# Swapping side chains on a nanobody against an antitoxin domain

The target was the Antitoxin Xre/MbcA/ParS-like toxin-binding domain-containing protein from Gammaproteobacteria.

Target sequence: MTQKMNLEDRIALTRAIVGLLDSWGLGAAEQIALLALPEGTRPGAVRQYRQSTPFPESAQLMERIEHLIGIADALRTSYPHNAHMGNIWMNRVNHRFDNRTPLRAMLEDGLGGIIAVRTHLDCAYDWHISGSGAKPG

Starting nanobody, numbered sequentially: DVQLQESGGGLVQAGGSLRLSCAASGSIDSFHVLGWWRQAPGKEREFVARINSNGDTDLADSVKGRFTISIDSAENTLALQMNRLKPEDTAVYYCFALRSRLYWGQGTQVTVSS

A model of the two together, with the target as the first chain:
């Protein structure tokens, strides 16, 4: 589906992803950085993406989107009884990310940070059950 | 696969109200983003409203103050309350949802007569 989307689906996905990142508390500049939008993209572009402009066609962008959706899925799996705990976790300082928030780690470390956060959430399931901190994964 | 089914469409006089519902084949709370789009005859599908899993909402300027989007966890449905309807609100209304990918409903017709 992600490889062969018509314009309407691209616009709908674009608006949905911006909405997801808004829910994590990211401002326009942070969303541009997290999605690796082209150099020179201005905060005003995010307003256009909320309306009727699709993201640029880019394999790098789509890879980041897929991982960000995967993080959202993992947060839901880790906190099935409280939908807001995922947002709280994303915004709390975590020693596993060099005493940064998971969001900060993703913004600073790029795709590697995004993958690290996603991987950590799989390992944090074991921590949640055991009552200890997340294990290296 | 996720299946989405809209209901509640119909014919209503201008100034009237209508409530659309969208049922999902799984838990409505499992989606990251839910919303409504609409398509009038001969026009492109356009955004109407969105609600995130944390309850934050966004509405198109053309419907702000008239439409409200909400999740009814007890009924396991997404809802769109449409008040003060105008003939230009006439369209097929589609439910959409984001989880692992985008899902669309089949659409429900809303017709607003003058």
């Amino acid at each position: 589906m992600t490889q062969k989307m018509n314009l309407e689906d691209r616009i709908a996905l674009t608006r949905a992803i911006v909405g997801l990142l808004d829910s994590w508390g990211l401002g326009a500049a942070e969303q541009i950085a997290l999605l690796a939008l082209p150099e020179g993209t201005r905060p005003g572009a995010v307003r256009q993406y909320r309306q009727s402009t699709p993201f640029p066609e880019s394999a790098q962008l789509m890879e980041r989107i897929e991982h960000l959706i995967g993080i959202a899925d993992a947060l839901r799996t880790s906190y099935p009884h409280n939908a807001h705990m995922g947002n709280i976790w994303m915004n709390r300082v975590n020693h596993r990310f060099d005493n940064r928030t998971p969001l900060r780690a993703m913004l600073e470390d790029g795709l590697g940070g995004i993958i690290a956060v996603r991987t950590h959430l799989d390992c944090a399931y074991d921590w949640h059950i055991s009552g200890s901190g997340a294990k290296p994964g | 696969d996720v299946q989405l089914q809209e209901s509640g469409g119909g014919l209503v006089q201008a100034g009237g109200s209508l409530r659309l519902s969208c049922a999902a084949s799984g838990s409505i709370d499992s989606f990251h983003v839910l919303g409504w789009w609409r398509q009038a005859p001969g026009k492109e599908r356009e955004f109407v409203a969105r609600i995130n899993s944390n309850g934050d909402t966004d509405l198109a300027d053309s419907v702000k103050g008239r439409f409200t989007i909400s999740i009814d966890s007890a009924e396991n449905t997404l809802a769109l309350q449409m008040n003060r309807l105008k003939p230009e609100d006439t369209a097929v209304y589609y439910c959409f949802a984001l989880r692992s990918r985008l899902y669309w409903g089949q659409g429900t017709q809303v017709t607003v007569s003058s």

All structures and binding outcomes here were predicted from modelled complexes, not measured.

## S30R/D58E

According to the prediction, S30R/D58E made the binder better at holding the target. Ser30 in CDR1 had only grazed target Arg76. Arg30 rested against it, formed a salt bridge with target Asp73 and hydrogen-bonded to Thr77. In CDR2, Glu58 turned a marginal contact with target Arg15 into a salt bridge, while binder Arg99 also paired with Asp73. The longer side chains probably reached opposite charges more easily. This mutant became the working design.

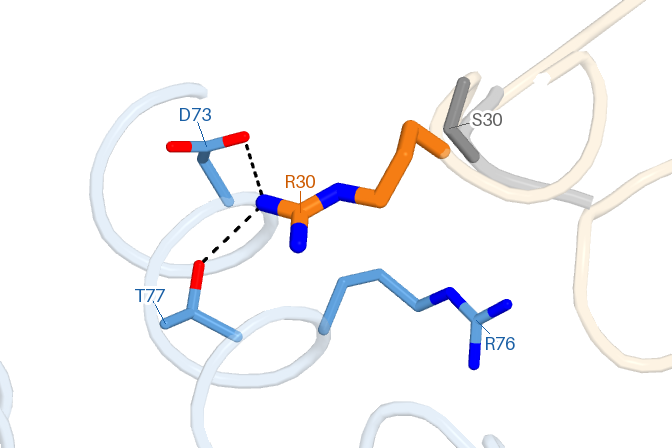
S30R beside target Asp73, Arg76 and Thr77, with the old side chain gray, the new one orange and target residues blue. These views use one predicted model apiece and draw its polar contacts as dashes; the description keeps to bonds found in a majority of the models.

## S100R

With S100R, the binder was expected to bind more tightly. Ser100 in CDR3 had brushed target Ile69, whereas Arg100 formed another salt bridge with Asp73, a plausible source of the gain. The swap was kept.

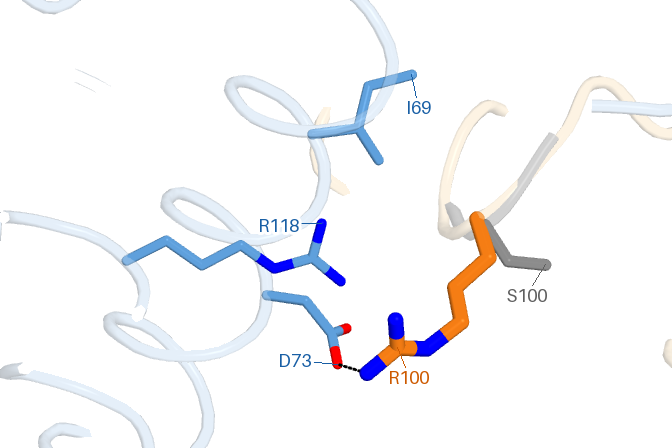
S100R with target Ile69, Asp73 and Arg118.

## D29S/R50V

The D29S/R50V mutant probably bound much more strongly. Position 29 kept its backbone hydrogen bond to target Arg76. Binder position 50, in CDR2, traded a salt bridge with target Asp22 for packing against Arg15, and binder Glu58 gained a salt bridge with the target's own Arg50.

Removing a negative charge near the acidic Asp73 or a positive one near Arg15 may have helped, but neither swap was tested alone. Both were carried forward.

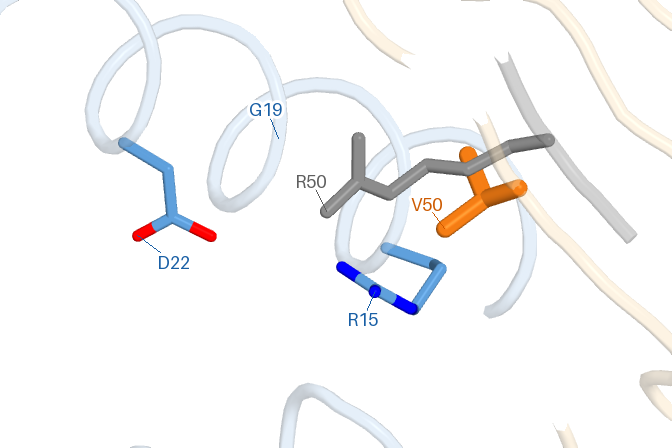
R50V with target Arg15, Gly19 and Asp22.

## L102Y

The L102Y mutant's affinity was estimated to be far lower than the working design's. Leu102 in CDR3 had sat against target Ala12. Tyrosine instead lay along Met1, Met5 and Asp9, hydrogen-bonding to Gln3 and Asp9. Meanwhile, binder Val33 and Asn52 lost contacts with target Gly19, and framework Trp37 left target Ile11. In this background, fitting the ring seemingly cost more than it earned. Leucine stayed.

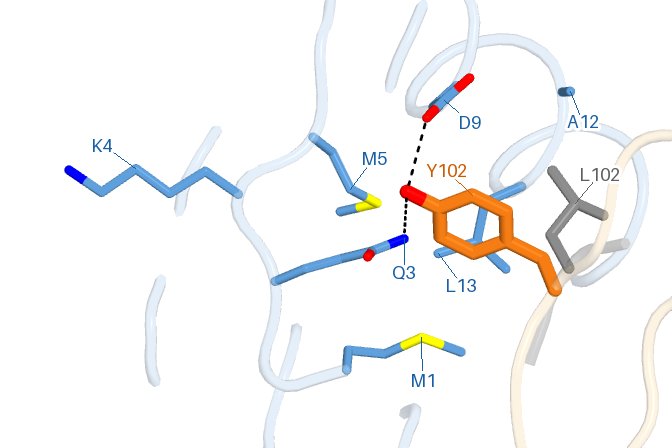
L102Y with target Met1, Gln3, Met5, Asp9 and Ala12.

## V50H/N52T/N54L/L102Y

Next came V50H/N52T/N54L/L102Y, and predicted affinity improved. In CDR2, Leu54 replaced a hydrogen bond to target His84 with packing across Ala83 and His84, staying against Ser23. Thr52 also kept Ser23 but gave up the hydrogen bond to Gly19's backbone, and His50 only skimmed the target.

Tyr102 met target Met5 and hydrogen-bonded to Asp9, while binder Phe96 settled onto target Ala12 and Ala16. Added nonpolar packing may explain the gain, though no single swap could be credited. All four entered the working design, including the tyrosine that had fared badly alone.

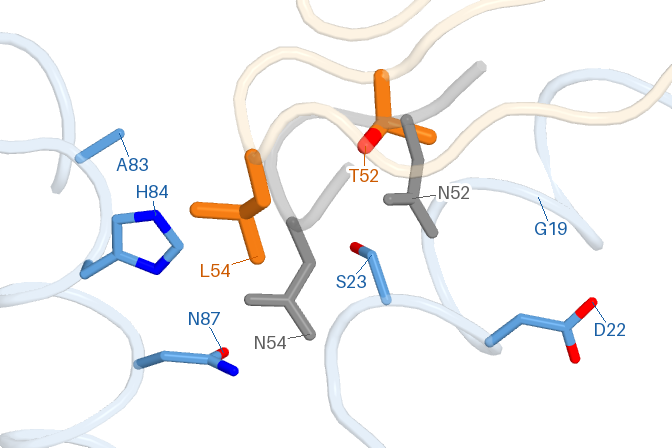
N54L and N52T with target Gly19, Ser23, Ala83 and His84.

## R100F/Y102D

For this binder, R100F/Y102D was predicted to hinder binding severely. No reliable pose emerged, leaving only the old contacts to reason from. Phenylalanine could not keep Arg100's salt bridge to target Asp73, and aspartate put a negative charge where Tyr102 had bonded to target Asp9, perhaps causing repulsion. Neither swap was kept.

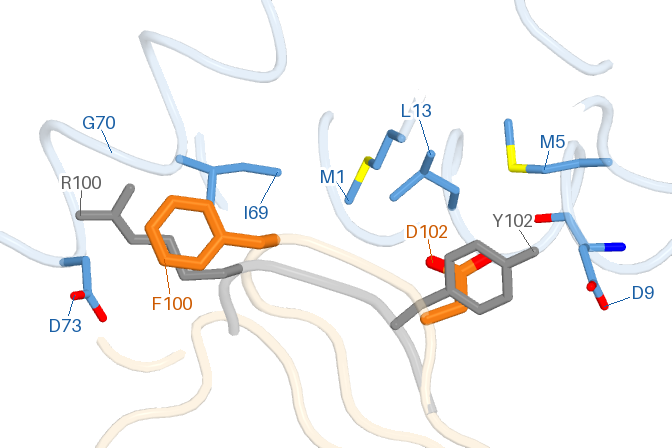
R100F/Y102D laid onto the earlier design's pose, near target Met5, Asp9 and Asp73.

## F96L/Y102F

By the prediction, F96L/Y102F made the binder worse at holding the target. Phe96 in CDR3 had covered target Ala12 and Ala16, but the smaller leucine scarcely reached Ala12. Phe102 leaned on target Asp9 and Leu13, without the hydroxyl needed for the Asp9 hydrogen bond. Either loss could have mattered, and the mutant was dropped.

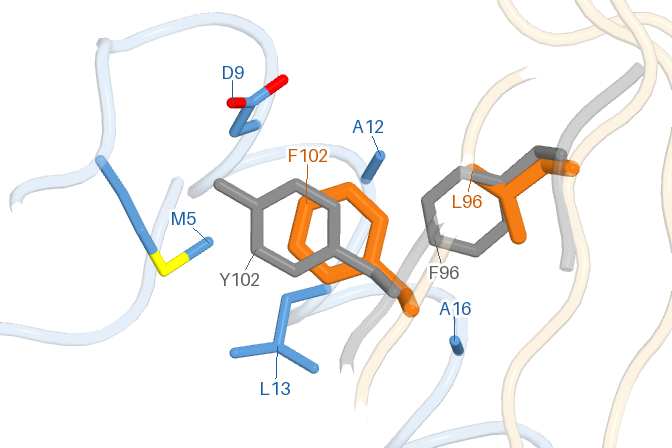
F96L/Y102F with target Asp9, Ala12, Leu13 and Ala16.

## V33P/D56N

With V33P/D56N, the binder was expected to bind far less tightly. Pro33 touched target Ala16 as valine had, and position 56 lost only a faint contact with Ser23. However, binder His32 stopped packing against target Asp73, and Thr52 and Leu54 came away from target Ser23. Proline restricts the backbone and may have distorted CDR1, though its effect was not isolated. The working design stood.

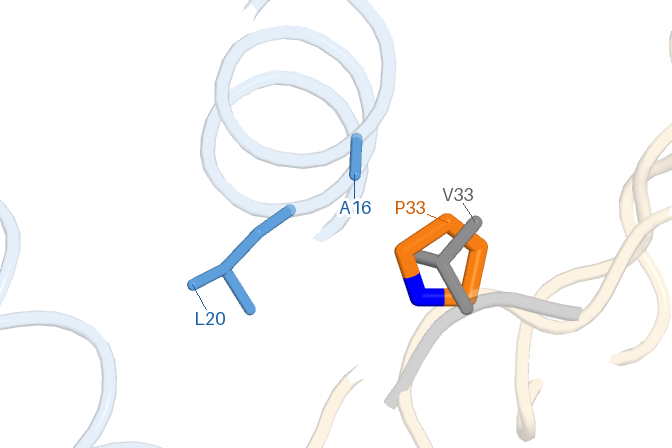
V33P with target Ala16 and Leu20.

## R30Y/H32F/R101Q/Y102H

The R30Y/H32F/R101Q/Y102H mutant probably bound much less strongly, and its placement was uncertain. Arg30 and His32 had both met target Asp73, Tyr102 had bonded to target Asp9, and Arg101 had hardly touched the target. Tyrosine and phenylalanine in CDR1 may have suited Asp73 poorly. The swaps were discarded.

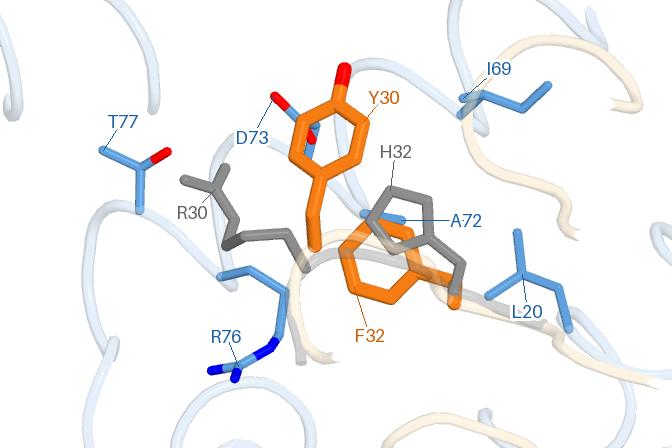
H32F and R30Y overlaid on the earlier pose, near target Ala72, Asp73, Arg76 and Thr77.

## H32Y/R100K

The H32Y/R100K mutant's affinity was estimated to fall far below the working design's, with no dependable pose. Lysine preserved Arg100's charge, so one possibility is that tyrosine was too large for His32's place against target Ala72 and Asp73. Neither swap advanced.

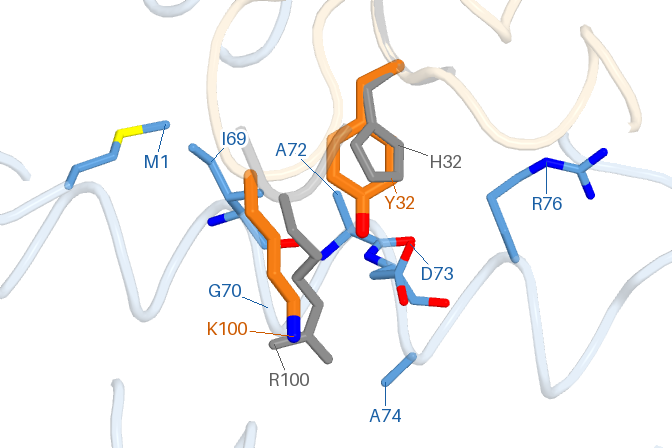
H32Y/R100K overlaid on the earlier pose, near target Ile69, Ala72 and Asp73.

## H32A/L54K/R101K/Y102R

H32A/L54K/R101K/Y102R followed, and computed affinity worsened sharply. The complex could not be modelled with confidence. Alanine removed the ring that had met target Ala72 and Asp73, while charged side chains replaced the packing of Leu54 and Tyr102. Any of these could have hurt, and the set was rejected.

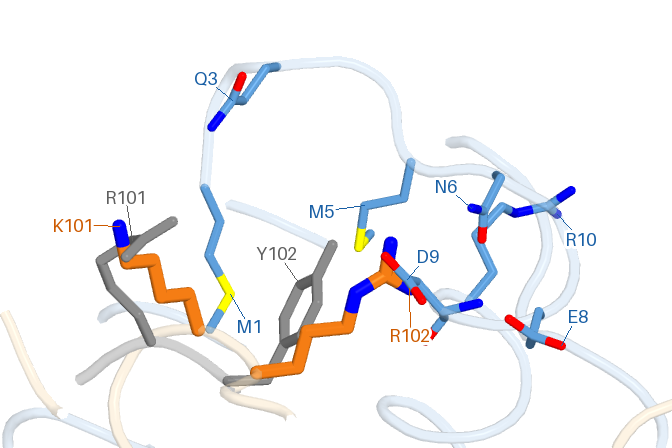
Y102R and R101K overlaid on the earlier pose, near target Met1, Gln3, Met5 and Asp9.

## S29P/L54I

For this binder, S29P/L54I was predicted to be roughly binding-neutral. Pro29 retained the backbone hydrogen bond to target Arg76, and Ile54 covered the same patch as the similarly nonpolar leucine. Binder Arg30 lost its salt bridge to target Asp73, while Val33 gained contact with target Leu20. The working design was unchanged.

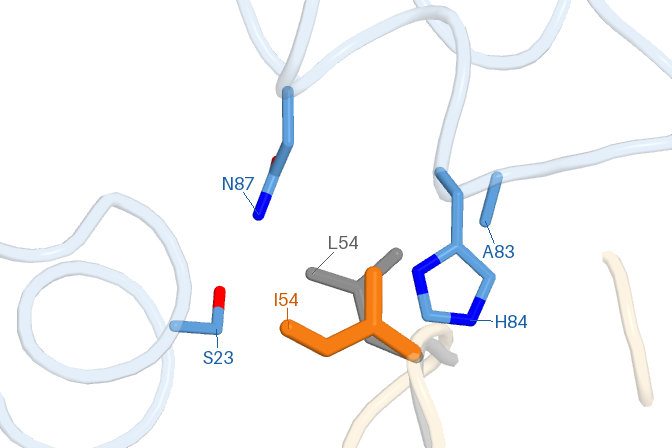
L54I with target Ser23, Ala83, His84 and Asn87.

## R30K/H32M/R100F/R101K

According to the prediction, R30K/H32M/R100F/R101K made the binder much worse at holding the target. Lys30 touched target Asp73 without arginine's salt bridge or Thr77 hydrogen bond. Met32 shifted to target Ala16, Leu20 and Ile69, while Phe100 and Lys101 made only glancing contacts. The combined retreat from Asp73 may explain the drop. None was retained.

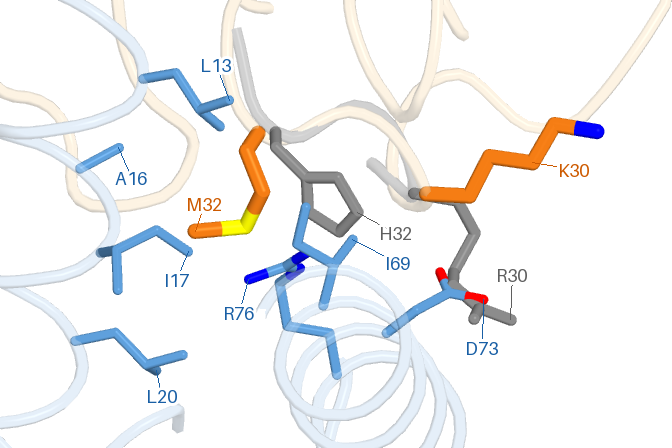
H32M and R30K, with the old binder laid onto the new pose, near target Ala16, Leu20, Ile69 and Asp73.

## S29G/H32R/V33A/L54M

With S29G/H32R/V33A/L54M, the binder was expected to bind far less tightly, and no trustworthy pose was found. Glycine may have loosened CDR1, arginine may have crowded target Ala72, or alanine may have fallen short of target Ala16. Met54's role was unclear. The mutant was set aside.

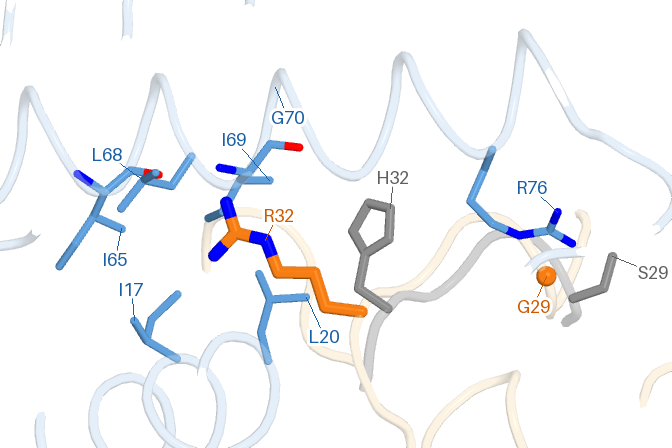
H32R and S29G overlaid on the earlier pose, near target Leu20, Ile69 and Arg76.

## R100S

The R100S mutant probably bound about as strongly as the working design. Ser100 only brushed target Ile69 and Asp73. Binder Arg30 and Arg99 also lost their salt bridges to Asp73, while His32 gained a hydrogen bond to it, perhaps compensating. Arg100 stayed, although its earlier advantage over serine was no longer evident.

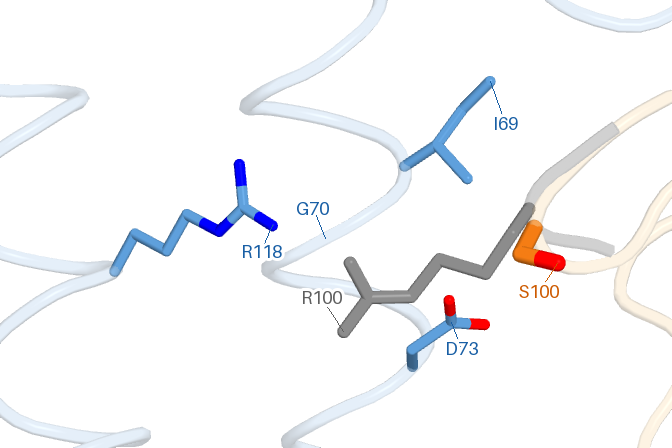
R100S with target Ile69, Gly70, Asp73 and Arg118.

## What this target wants from a binder

The best design carried D29S/S30R/R50H/N52T/N54L/D58E/S100R/L102Y. It had a confidently modelled interface and was predicted to bind far better than the starting nanobody.

Final sequence: DVQLQESGGGLVQAGGSLRLSCAASGSISRFHVLGWWRQAPGKEREFVAHITSLGDTELADSVKGRFTISIDSAENTLALQMNRLKPEDTAVYYCFALRRRYYWGQGTQVTVSS

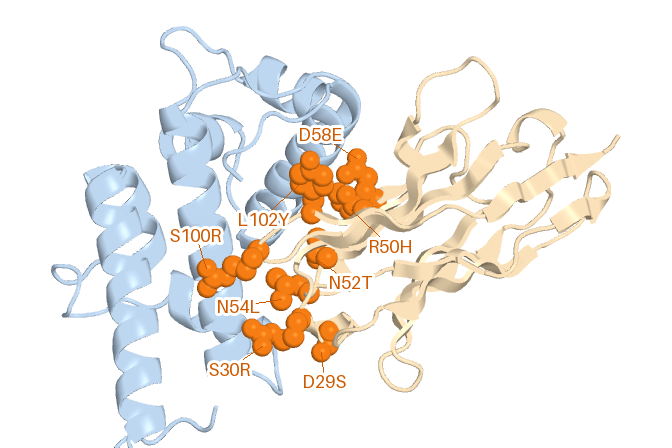
The final complex, with the target pale blue, the binder pale orange and side chains that differ from the start as orange spheres.

The predictions favored complementary charges: binder Arg30, Arg99 and Arg100 around target Asp73, Glu58 opposite target Arg15, and the unchanged Arg45 opposite target Glu8. The Asp73 salt bridges appeared dispensable when binder His32 hydrogen-bonded there.

They also favored aromatic cover for the target helix bearing Ala12, Arg15 and Ala16, supplied by binder Trp37, Phe47, Phe96 and Trp104. Leucine or isoleucine suited position 54, against target Ala83 and His84. Position 29 bonded through its backbone and tolerated serine or proline. Tyr102, hydrogen-bonded to target Asp9, fared well only alongside the reshaped CDR2.

The predictions argued against replacing binder His32 or Val33, shrinking Phe96, or putting a charge at position 102. Every such mutant fared worse, though each carried other swaps that may share the blame.